Side-chain swaps in a nanobody against a Paenibacillaceae protein

The target is a large polyvalent protein associated domain-containing protein from Paenibacillaceae.

Target sequence: MHYESSTETAKKIRAALRRAFPGQTFSVRSSADSVSVSWEDGPFVPDVEDVLHAFQSYETRRSSGEDRREAVGYGWEGRRIVGAQYLRTSRRLSAARRARVAERLAEQGVSIQDATKPLLLAAEREIIQQQAHSVLEQMEAWEAAWSEYMHRLRQLEDLEAQGRYGYQLRMPRAALGRATQRLRALDPDFCRRLHI

Starting nanobody, numbered sequentially along the chain: EVQLVESGGGLVQPGGSLRLSCAASGYAFTYYVMGWYRQAPGKGREFVAAITSDGRTKYADSVKGRFTISRDNSKNTVYLQMNSLRAEDTAVYYCAAVDVFTPGTFYWGQGTQVTVSS

Modelled complex:
């Protein structure tokens, strides 16, 4: 087995979280025997813990009447690695997300102060589902934005081919500019790749 | 970063069927809305269908009743079943993914060619 510090485990965890949740900011801190991962909103604790499980190098061994932590290592690049003894997670809600959860619970006649953990999670899952439905609408809207961009580009190119110039192109250029901004708002990475 | 790999394209006669697959790499596939777009030569990239992790779908009017989008979250895979294919369905088909936490960022596959020709 190969031993590593909690700091070295934390570095690997940070990289794994970037791959798994590229839009999410995590705080990954190490201490002598632990790595602690904290974040605001974003993915639920079990989904983050699934990523962290790959770096679990200790197991609790249950034997007659007592538990102990046993180093078993995790697999990494063909080696068994023993790293941090404890991997911890802490998820918090932003004030805005907490307010939306409270509003959702109030519709059910429940104060957020009195809500059970399952009820809080269910309310938040509904909010995330609404976000997914909004994304579904955006994906359909992408075609319209692209079609408008191509239409305005072709119009401008046709006018230029006819010898139009200067102020004669002011309105077509403005129309292309507006279509470009709408497309960039929906898919900036695509626009950057196509130099738009 | 999510990497998307399409497969299942090919040459088919009008009235035929194909099933496209898109395998996604990475964790937490259920946080992505998945979709299919297509692009014919000389045309813009056209929305075909999209599906949320809980199964809600949208389809372009031109494919409703002929195409079915589905996903298998345990396999990180989205599918497009294309039936009653027509010449105008000829295009490169692209898989797309959008993370619900960062909805302005699309991840695109490299595409798979579908050709409908007698």
């Amino acid at each position: 087995m190969h031993y590593e510090s909690s700091t070295e485990t934390a570095k690997k965890i940070r990289a794994a979280l970037r791959r798994a949740f590229p839009g999410q900011t995590f705080s990954v801190r190490s201490s002598a025997d632990s790595v602690s991962v904290s974040w605001e909103d974003g993915p639920f604790v079990p989904d983050v813990e699934d990523v962290l499980h790959a770096f679990q190098s200790y197991e609790t061994r249950r034997s007659s009447g007592e538990d102990r932590r046993e180093a078993v290592g995790y697999g990494w690049e063909g080696r068994r690695i023993v790293g941090a003894q404890y991997l911890r997670t802490s998820r918090r809600l932003s004030a805005a997300r907490r307010a939306r959860v409270a509003e959702r619970l109030a519709e059910q006649g429940v104060s957020i102060q009195d809500a059970t953990k399952p009820l809080l999670l269910a309310a938040e899952r509904e909010i995330i589902q609404q976000q997914a439905h909004s994304v579904l609408e955006q994906m359909e809207a992408w075609e319209a934005a692209w079609s408008e961009y191509m239409h305005r580009l072709r119009q401008l190119e046709d006018l230029e081919a006819q010898g139009r110039y200067g102020y004669q192109l002011r309105m077509p250029r403005a129309a292309l500019g507006r279509a470009t901004q709408r497309l960039r708002a929906l898919d900036p990475d695509f626009c950057r790749r196509l130099h738009i | 970063e999510v990497q998307l790999v399409e497969s299942g394209g090919g040459l088919v006669q009008p009235g035929g069927s194909l099933r496209l697959s898109c395998a996604a790499s990475g964790y937490a596939f259920t946080y992505y809305v998945m979709g299919w777009y297509r692009q014919a030569p000389g045309k813009g990239r056209e929305f075909v269908a999209a599906i949320t992790s809980d199964g809600r779908t949208k389809y372009a009017d031109s494919v409703k009743g002929r195409f079915t989008i589905s996903r298998d979250n345990s396999k990180n895979t989205v599918y497009l079943q294309m039936n009653s294919l027509r010449a105008e369905d000829t295009a490169v088909y692209y898989c797309a993914a959008v993370d619900v936490f960062t909805p302005g960022t699309f991840y695109w596959g490299q595409g798979t060619q579908v050709t409908v020709s007698s």

All structures and binding changes here are computed predictions, not measurements.

The first design swaps the nanobody's tyrosine 31 to threonine in CDR1 and alanine 50 to valine in CDR2. Tyr31 contacts the target's Phe21 and Pro43 and hydrogen bonds to Asp47 and the Phe44 backbone, while Ala50 meets its Met139. The pair is predicted to be severely damaging, and no reliable complex emerges. Threonine probably cannot match tyrosine's reach, though Val50 may share the blame.

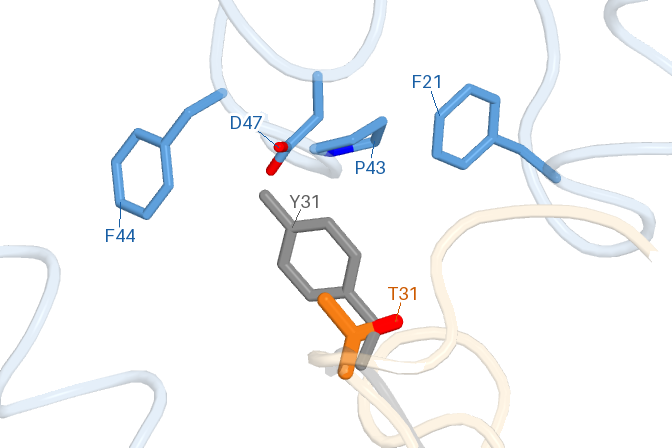
Tyrosine 31 to threonine, overlaid on the earlier pose near Phe21, Pro43, Phe44 and Asp47, with the old side chain gray, the new one orange and target residues blue. These views use one predicted model apiece and draw its polar contacts as dashes; a bond that most other predictions lack is treated as absent in the text.

Next come valine 33 to proline in CDR1 and phenylalanine 101 to tyrosine in CDR3. Val33 rests on the target's helical Ala132, Val135, Leu136 and Met139, and Phe101 on its Gly42 and Pro43. This design underperforms badly in silico, with no dependable pose. Proline could distort the backbone, or the added hydroxyl could fit poorly.

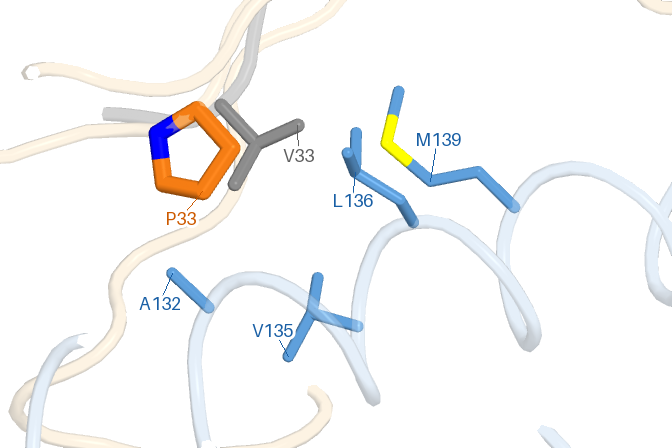
Valine 33 to proline, beside the target's Ala132, Val135, Leu136 and Met139.

Aspartate 54 to serine in CDR2 is paired with threonine 102 to valine in CDR3. Asp54 hydrogen bonds to the target's Gln129, and Thr102 lies against its Gly23. The swaps are predicted to be neutral, so the start remains the running best. Ser54 only grazes Gln129 and Val102 keeps the Gly23 contact, suggesting that the hydrogen bond is dispensable.

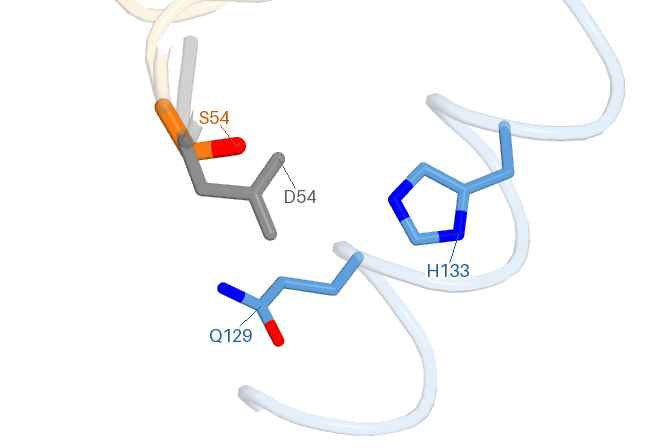
Aspartate 54 to serine, near the target's Gln129 and His133.

Another design swaps threonine 105 to serine and tyrosine 107 to phenylalanine, both in CDR3. Thr105 brushes the target's Asp189, and Tyr107 leans on its Pro22. Both together are predicted to be tolerated, without gain, and are left behind. Ser105 hydrogen bonds to the target's Arg193, and Phe107 still meets Pro22, a contact that apparently needs no hydroxyl.

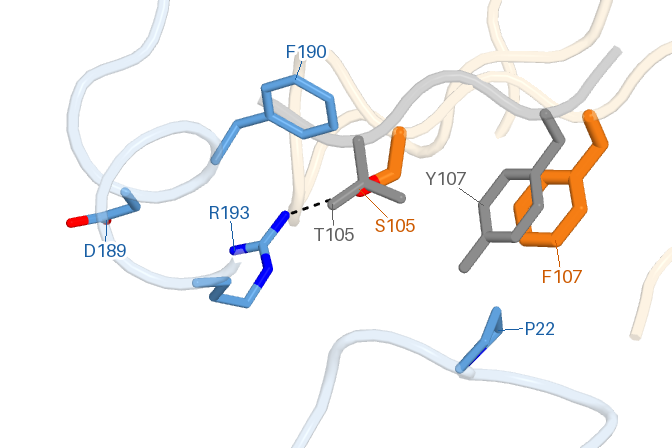
Threonine 105 to serine and tyrosine 107 to phenylalanine, with the target's Pro22, Asp189, Phe190 and Arg193.

Valine 33 to methionine comes with valine 100 to isoleucine in CDR3. Val33 faces the target helix around Leu136, while Val100 contacts the target's Ala132 and hydrogen bonds through its backbone to Gln131. The combination is predicted to diminish binding sharply, leaving no trustworthy pose. Both side chains grow, so either could crowd the helix.

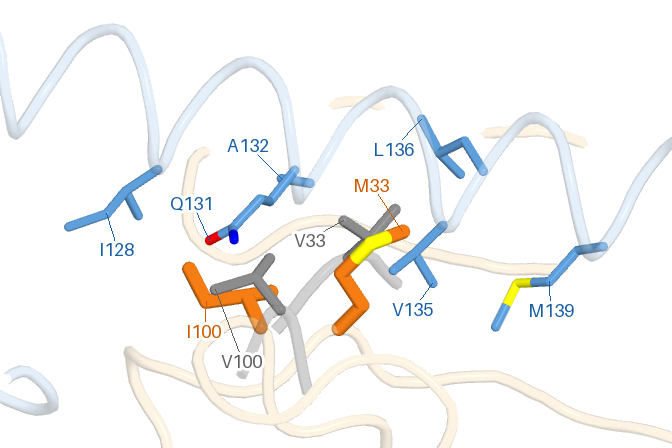
Valine 33 to methionine and valine 100 to isoleucine, along the target's Ile128, Gln131, Ala132, Val135, Leu136 and Met139.

Valine 100 to isoleucine returns with threonine 105 to valine, replacing the residues beside the target's Ala132 and Asp189, respectively. This design outperforms the start in silico and becomes the running best. Ile100 keeps its predecessor's contacts and also reaches the target's Ile128, while Val105 skims its Phe190 and Arg193. Extra hydrophobic contact plausibly helps, and Met33 now looks like the previous design's problem.

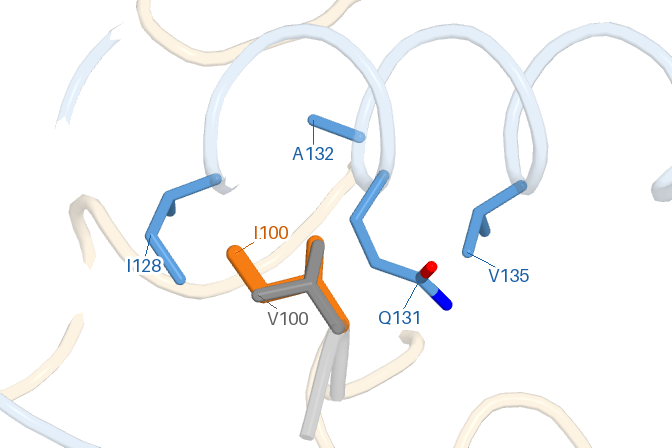
Valine 100 to isoleucine, beside the target's Ile128, Gln131, Ala132 and Val135.

On that background, threonine 52 to leucine in CDR2 joins phenylalanine 106 to serine in CDR3. Thr52 sits against the target's Ala132 and Leu136, and Phe106 against its Met139 and Trp142. The pair is predicted to be deleterious and is dropped. Leu52 adds the target's His133, but Ser106 holds no lasting contact, and Thr102 leaves the target's Gly23. Losing the ring's nonpolar surface is one possible cause.

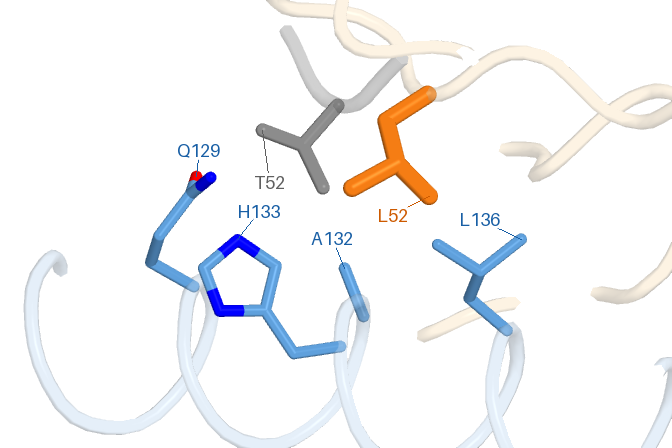
Threonine 52 to leucine, near the target's Gln129, Ala132, His133 and Leu136.

Next, tyrosine 27 to arginine in CDR1 accompanies valine 105 to threonine. In the running best, Tyr27 has no stable contact and Val105 only skims the target's Phe190 and Arg193. The result is predicted to be neutral and is not kept. Arg27 meets the target's Val51 and forms a salt bridge and hydrogen bond with its Asp50, but Thr105 loses touch and the nanobody's Arg56 loses its hydrogen bond to the target's His133. Gains and losses may cancel.

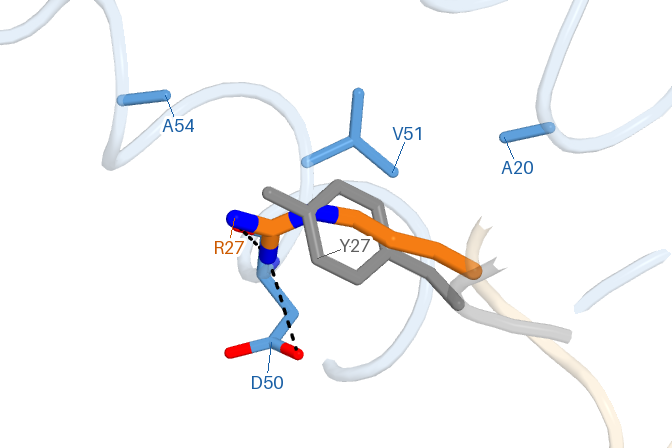
Tyrosine 27 to arginine, near the target's Ala20, Asp50, Val51 and Ala54.

Alanine 50 to valine reappears with threonine 57 to valine, also in CDR2. Ala50 contacts the target's Met139, and Thr57 grazes its Leu136. The design is predicted to be strongly damaging. Val50 adds Leu136 and Val57 makes no steady contact, while the nanobody's Val33, Tyr37 and Phe47 each lose an interaction with Leu136 or Met139. Both Val50 designs fare very poorly, hinting that extra bulk here displaces the helix, though neither isolates it.

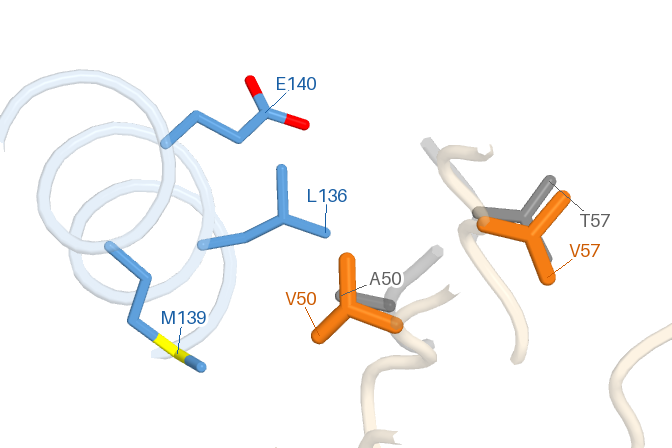
Alanine 50 to valine and threonine 57 to valine, by the target's Leu136, Met139 and Glu140.

Then come alanine 28 to glycine in CDR1 and glycine 104 to tyrosine in CDR3. Ala28 touches the target's Phe21, and Gly104 lies just within reach of its Asp187 and Phe190. The swaps are predicted to boost binding, and both enter the running best. Gly28 gives up its contact, but Tyr104 nestles against the target's Trp142, Asp187 and Phe190, hydrogen bonding to Gln138 and, through its backbone, Trp142. The ring probably fills vacant space, outweighing the Met139 contacts lost by the nanobody's Tyr37 and Phe47, although Gly28 may contribute.

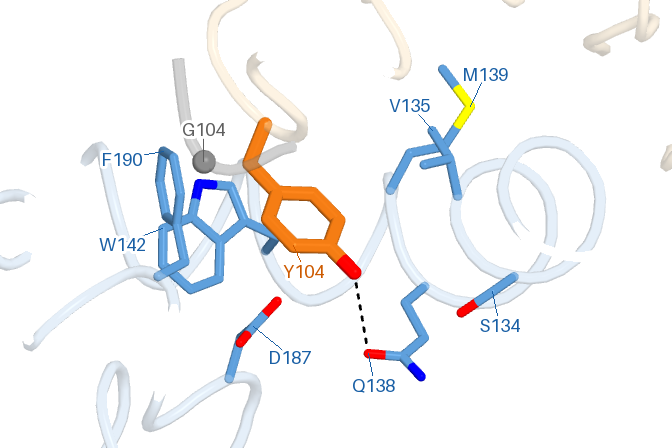
Glycine 104 to tyrosine, among target residues including Gln138, Trp142, Asp187 and Phe190.

Aspartate 54 to threonine is tried with lysine 58 to arginine in CDR2. Asp54 now contacts the target's Gln129 and hydrogen bonds to His133, while Lys58 touches its Leu136, bonds to the Glu137 backbone and pairs with Glu140. The swaps are predicted to be tolerated, leaving the running best unchanged. Thr54 retains only Gln129, and Arg58 preserves the Glu140 salt bridge, so either positive side chain seems to serve.

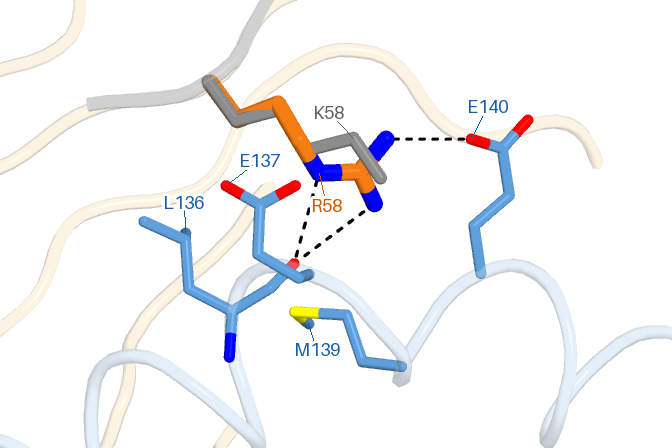
Lysine 58 to arginine, beside the target's Leu136, Glu137, Met139 and Glu140.

Valine 33 to lysine comes with isoleucine 51 to tyrosine in CDR2. Val33 contacts the target's Ala132, Val135 and Leu136, and Ile51 brushes Leu136. This design underperforms drastically in silico and yields no credible complex. Lysine would put a charge against a nonpolar patch, and Tyr51 could disturb the nanobody's fold. Since the proline and methionine designs also fare badly, valine's compact shape may matter.

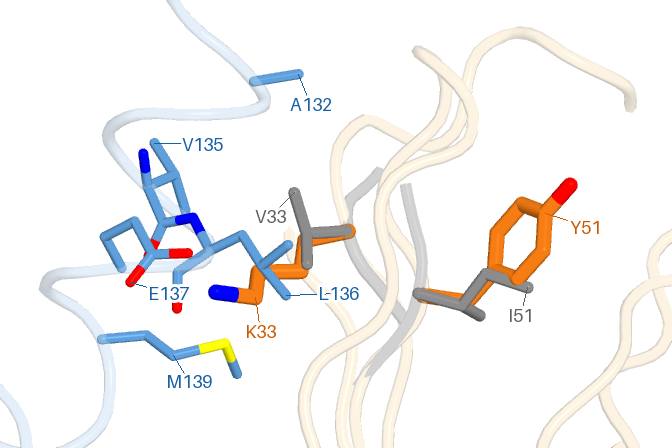
Valine 33 to lysine and isoleucine 51 to tyrosine, overlaid on the earlier pose near the target's Ala132, Val135, Leu136, Glu137 and Met139.

Threonine 52 to leucine is now paired with threonine 57 to serine. Thr52 meets the target's Ala132, His133 and Leu136, and Thr57 grazes Leu136. The pair is predicted to diminish binding and is dropped. Both new residues keep those contacts, but the nanobody's Val33 loses the target's Ala132, and its Asp54 loses Gln129 and the His133 hydrogen bond. Leucine may nudge its neighbors away, which would also fit the earlier Leu52 result.

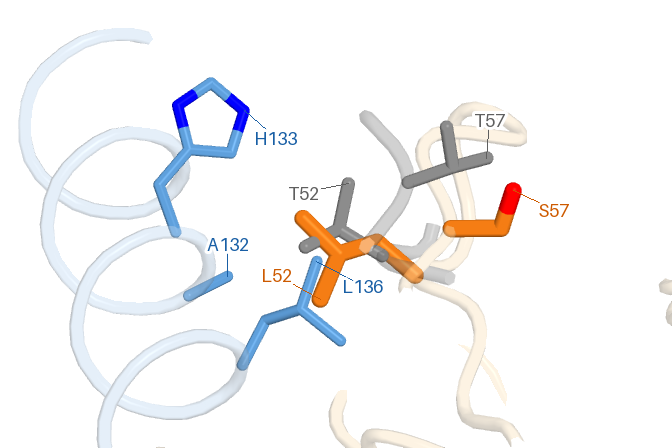
Threonine 52 to leucine and threonine 57 to serine, by the target's Ala132, His133 and Leu136.

Within CDR3, valine 98 to leucine joins phenylalanine 106 to arginine. Val98 rests on the target's Val135, and Phe106 on its Met139 and Glu143. The design is predicted to be highly deleterious. Leu98 adds Met139, while Arg106 trades both partners for the target's Trp142. Farther away, the nanobody's Glu1 loses a backbone hydrogen bond to the target's Arg19, suggesting a shifted fit. As with serine, removing the ring at 106 may hurt, though Leu98 could also crowd the helix.

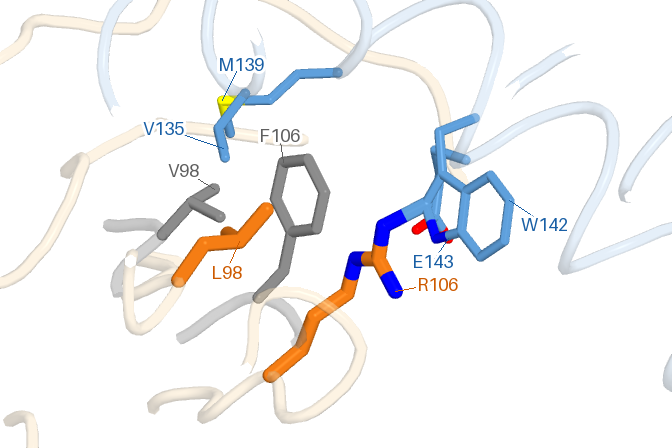
Valine 98 to leucine and phenylalanine 106 to arginine, near the target's Val135, Met139, Trp142 and Glu143.

Aspartate 99 to serine is combined with threonine 102 to alanine, both in CDR3. Asp99 brushes the target's Pro22, and Thr102 lies against its Gly23. The pair is predicted to be advantageous and becomes the running best. Ser99 still only brushes Pro22, Ala102 skims Pro22 and Gly23, and the nanobody's Tyr27 loses the target's Ala20. The contacts do not explain the gain.

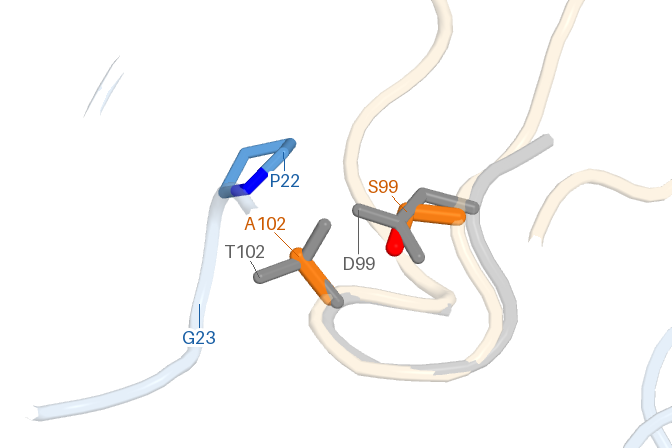
Aspartate 99 to serine and threonine 102 to alanine, near the target's Pro22 and Gly23.

This last design is the overall best, far outperforming the start in silico with a confidently predicted interface. It carries Gly28, Ser99, Ile100, Ala102, Tyr104 and Val105.

Final sequence: EVQLVESGGGLVQPGGSLRLSCAASGYGFTYYVMGWYRQAPGKGREFVAAITSDGRTKYADSVKGRFTISRDNSKNTVYLQMNSLRAEDTAVYYCAAVSIFAPYVFYWGQGTQVTVSS

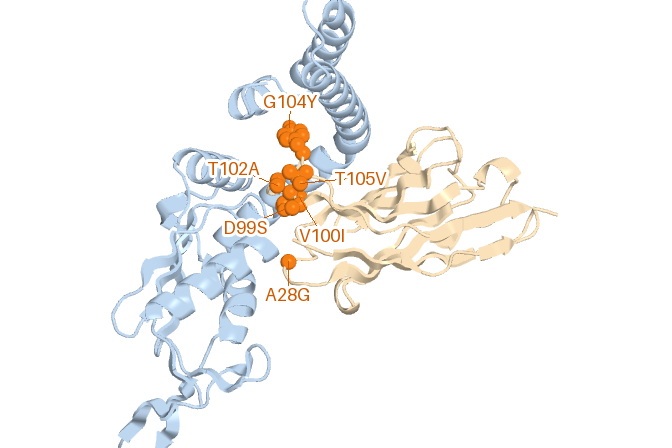
The final complex, with the target pale blue, the nanobody pale orange and side chains differing from the start as orange spheres.

Overall, the predictions favor a close fit along the target's helical stretch from Ile128 to Glu143, using the nanobody's compact Val33, Ala50, Thr52 and Val98, a hydrophobic Ile100, and a positive residue at 58 opposite the target's Glu140. They also favor aromatic rings: Tyr31 and Phe101 by the target's Pro43 loop, Tyr104 against its Trp142 and Phe190, and Phe106 on its Met139. The nanobody's positions 27, 54, 102 and 105 look more forgiving, and small residues suit 99 and 102. The predictions disfavor extra bulk at 33, 50, 52 or 98, proline or charge at 33, and losing the rings at 31 or 106, although every swap was paired, so these individual preferences remain inferences.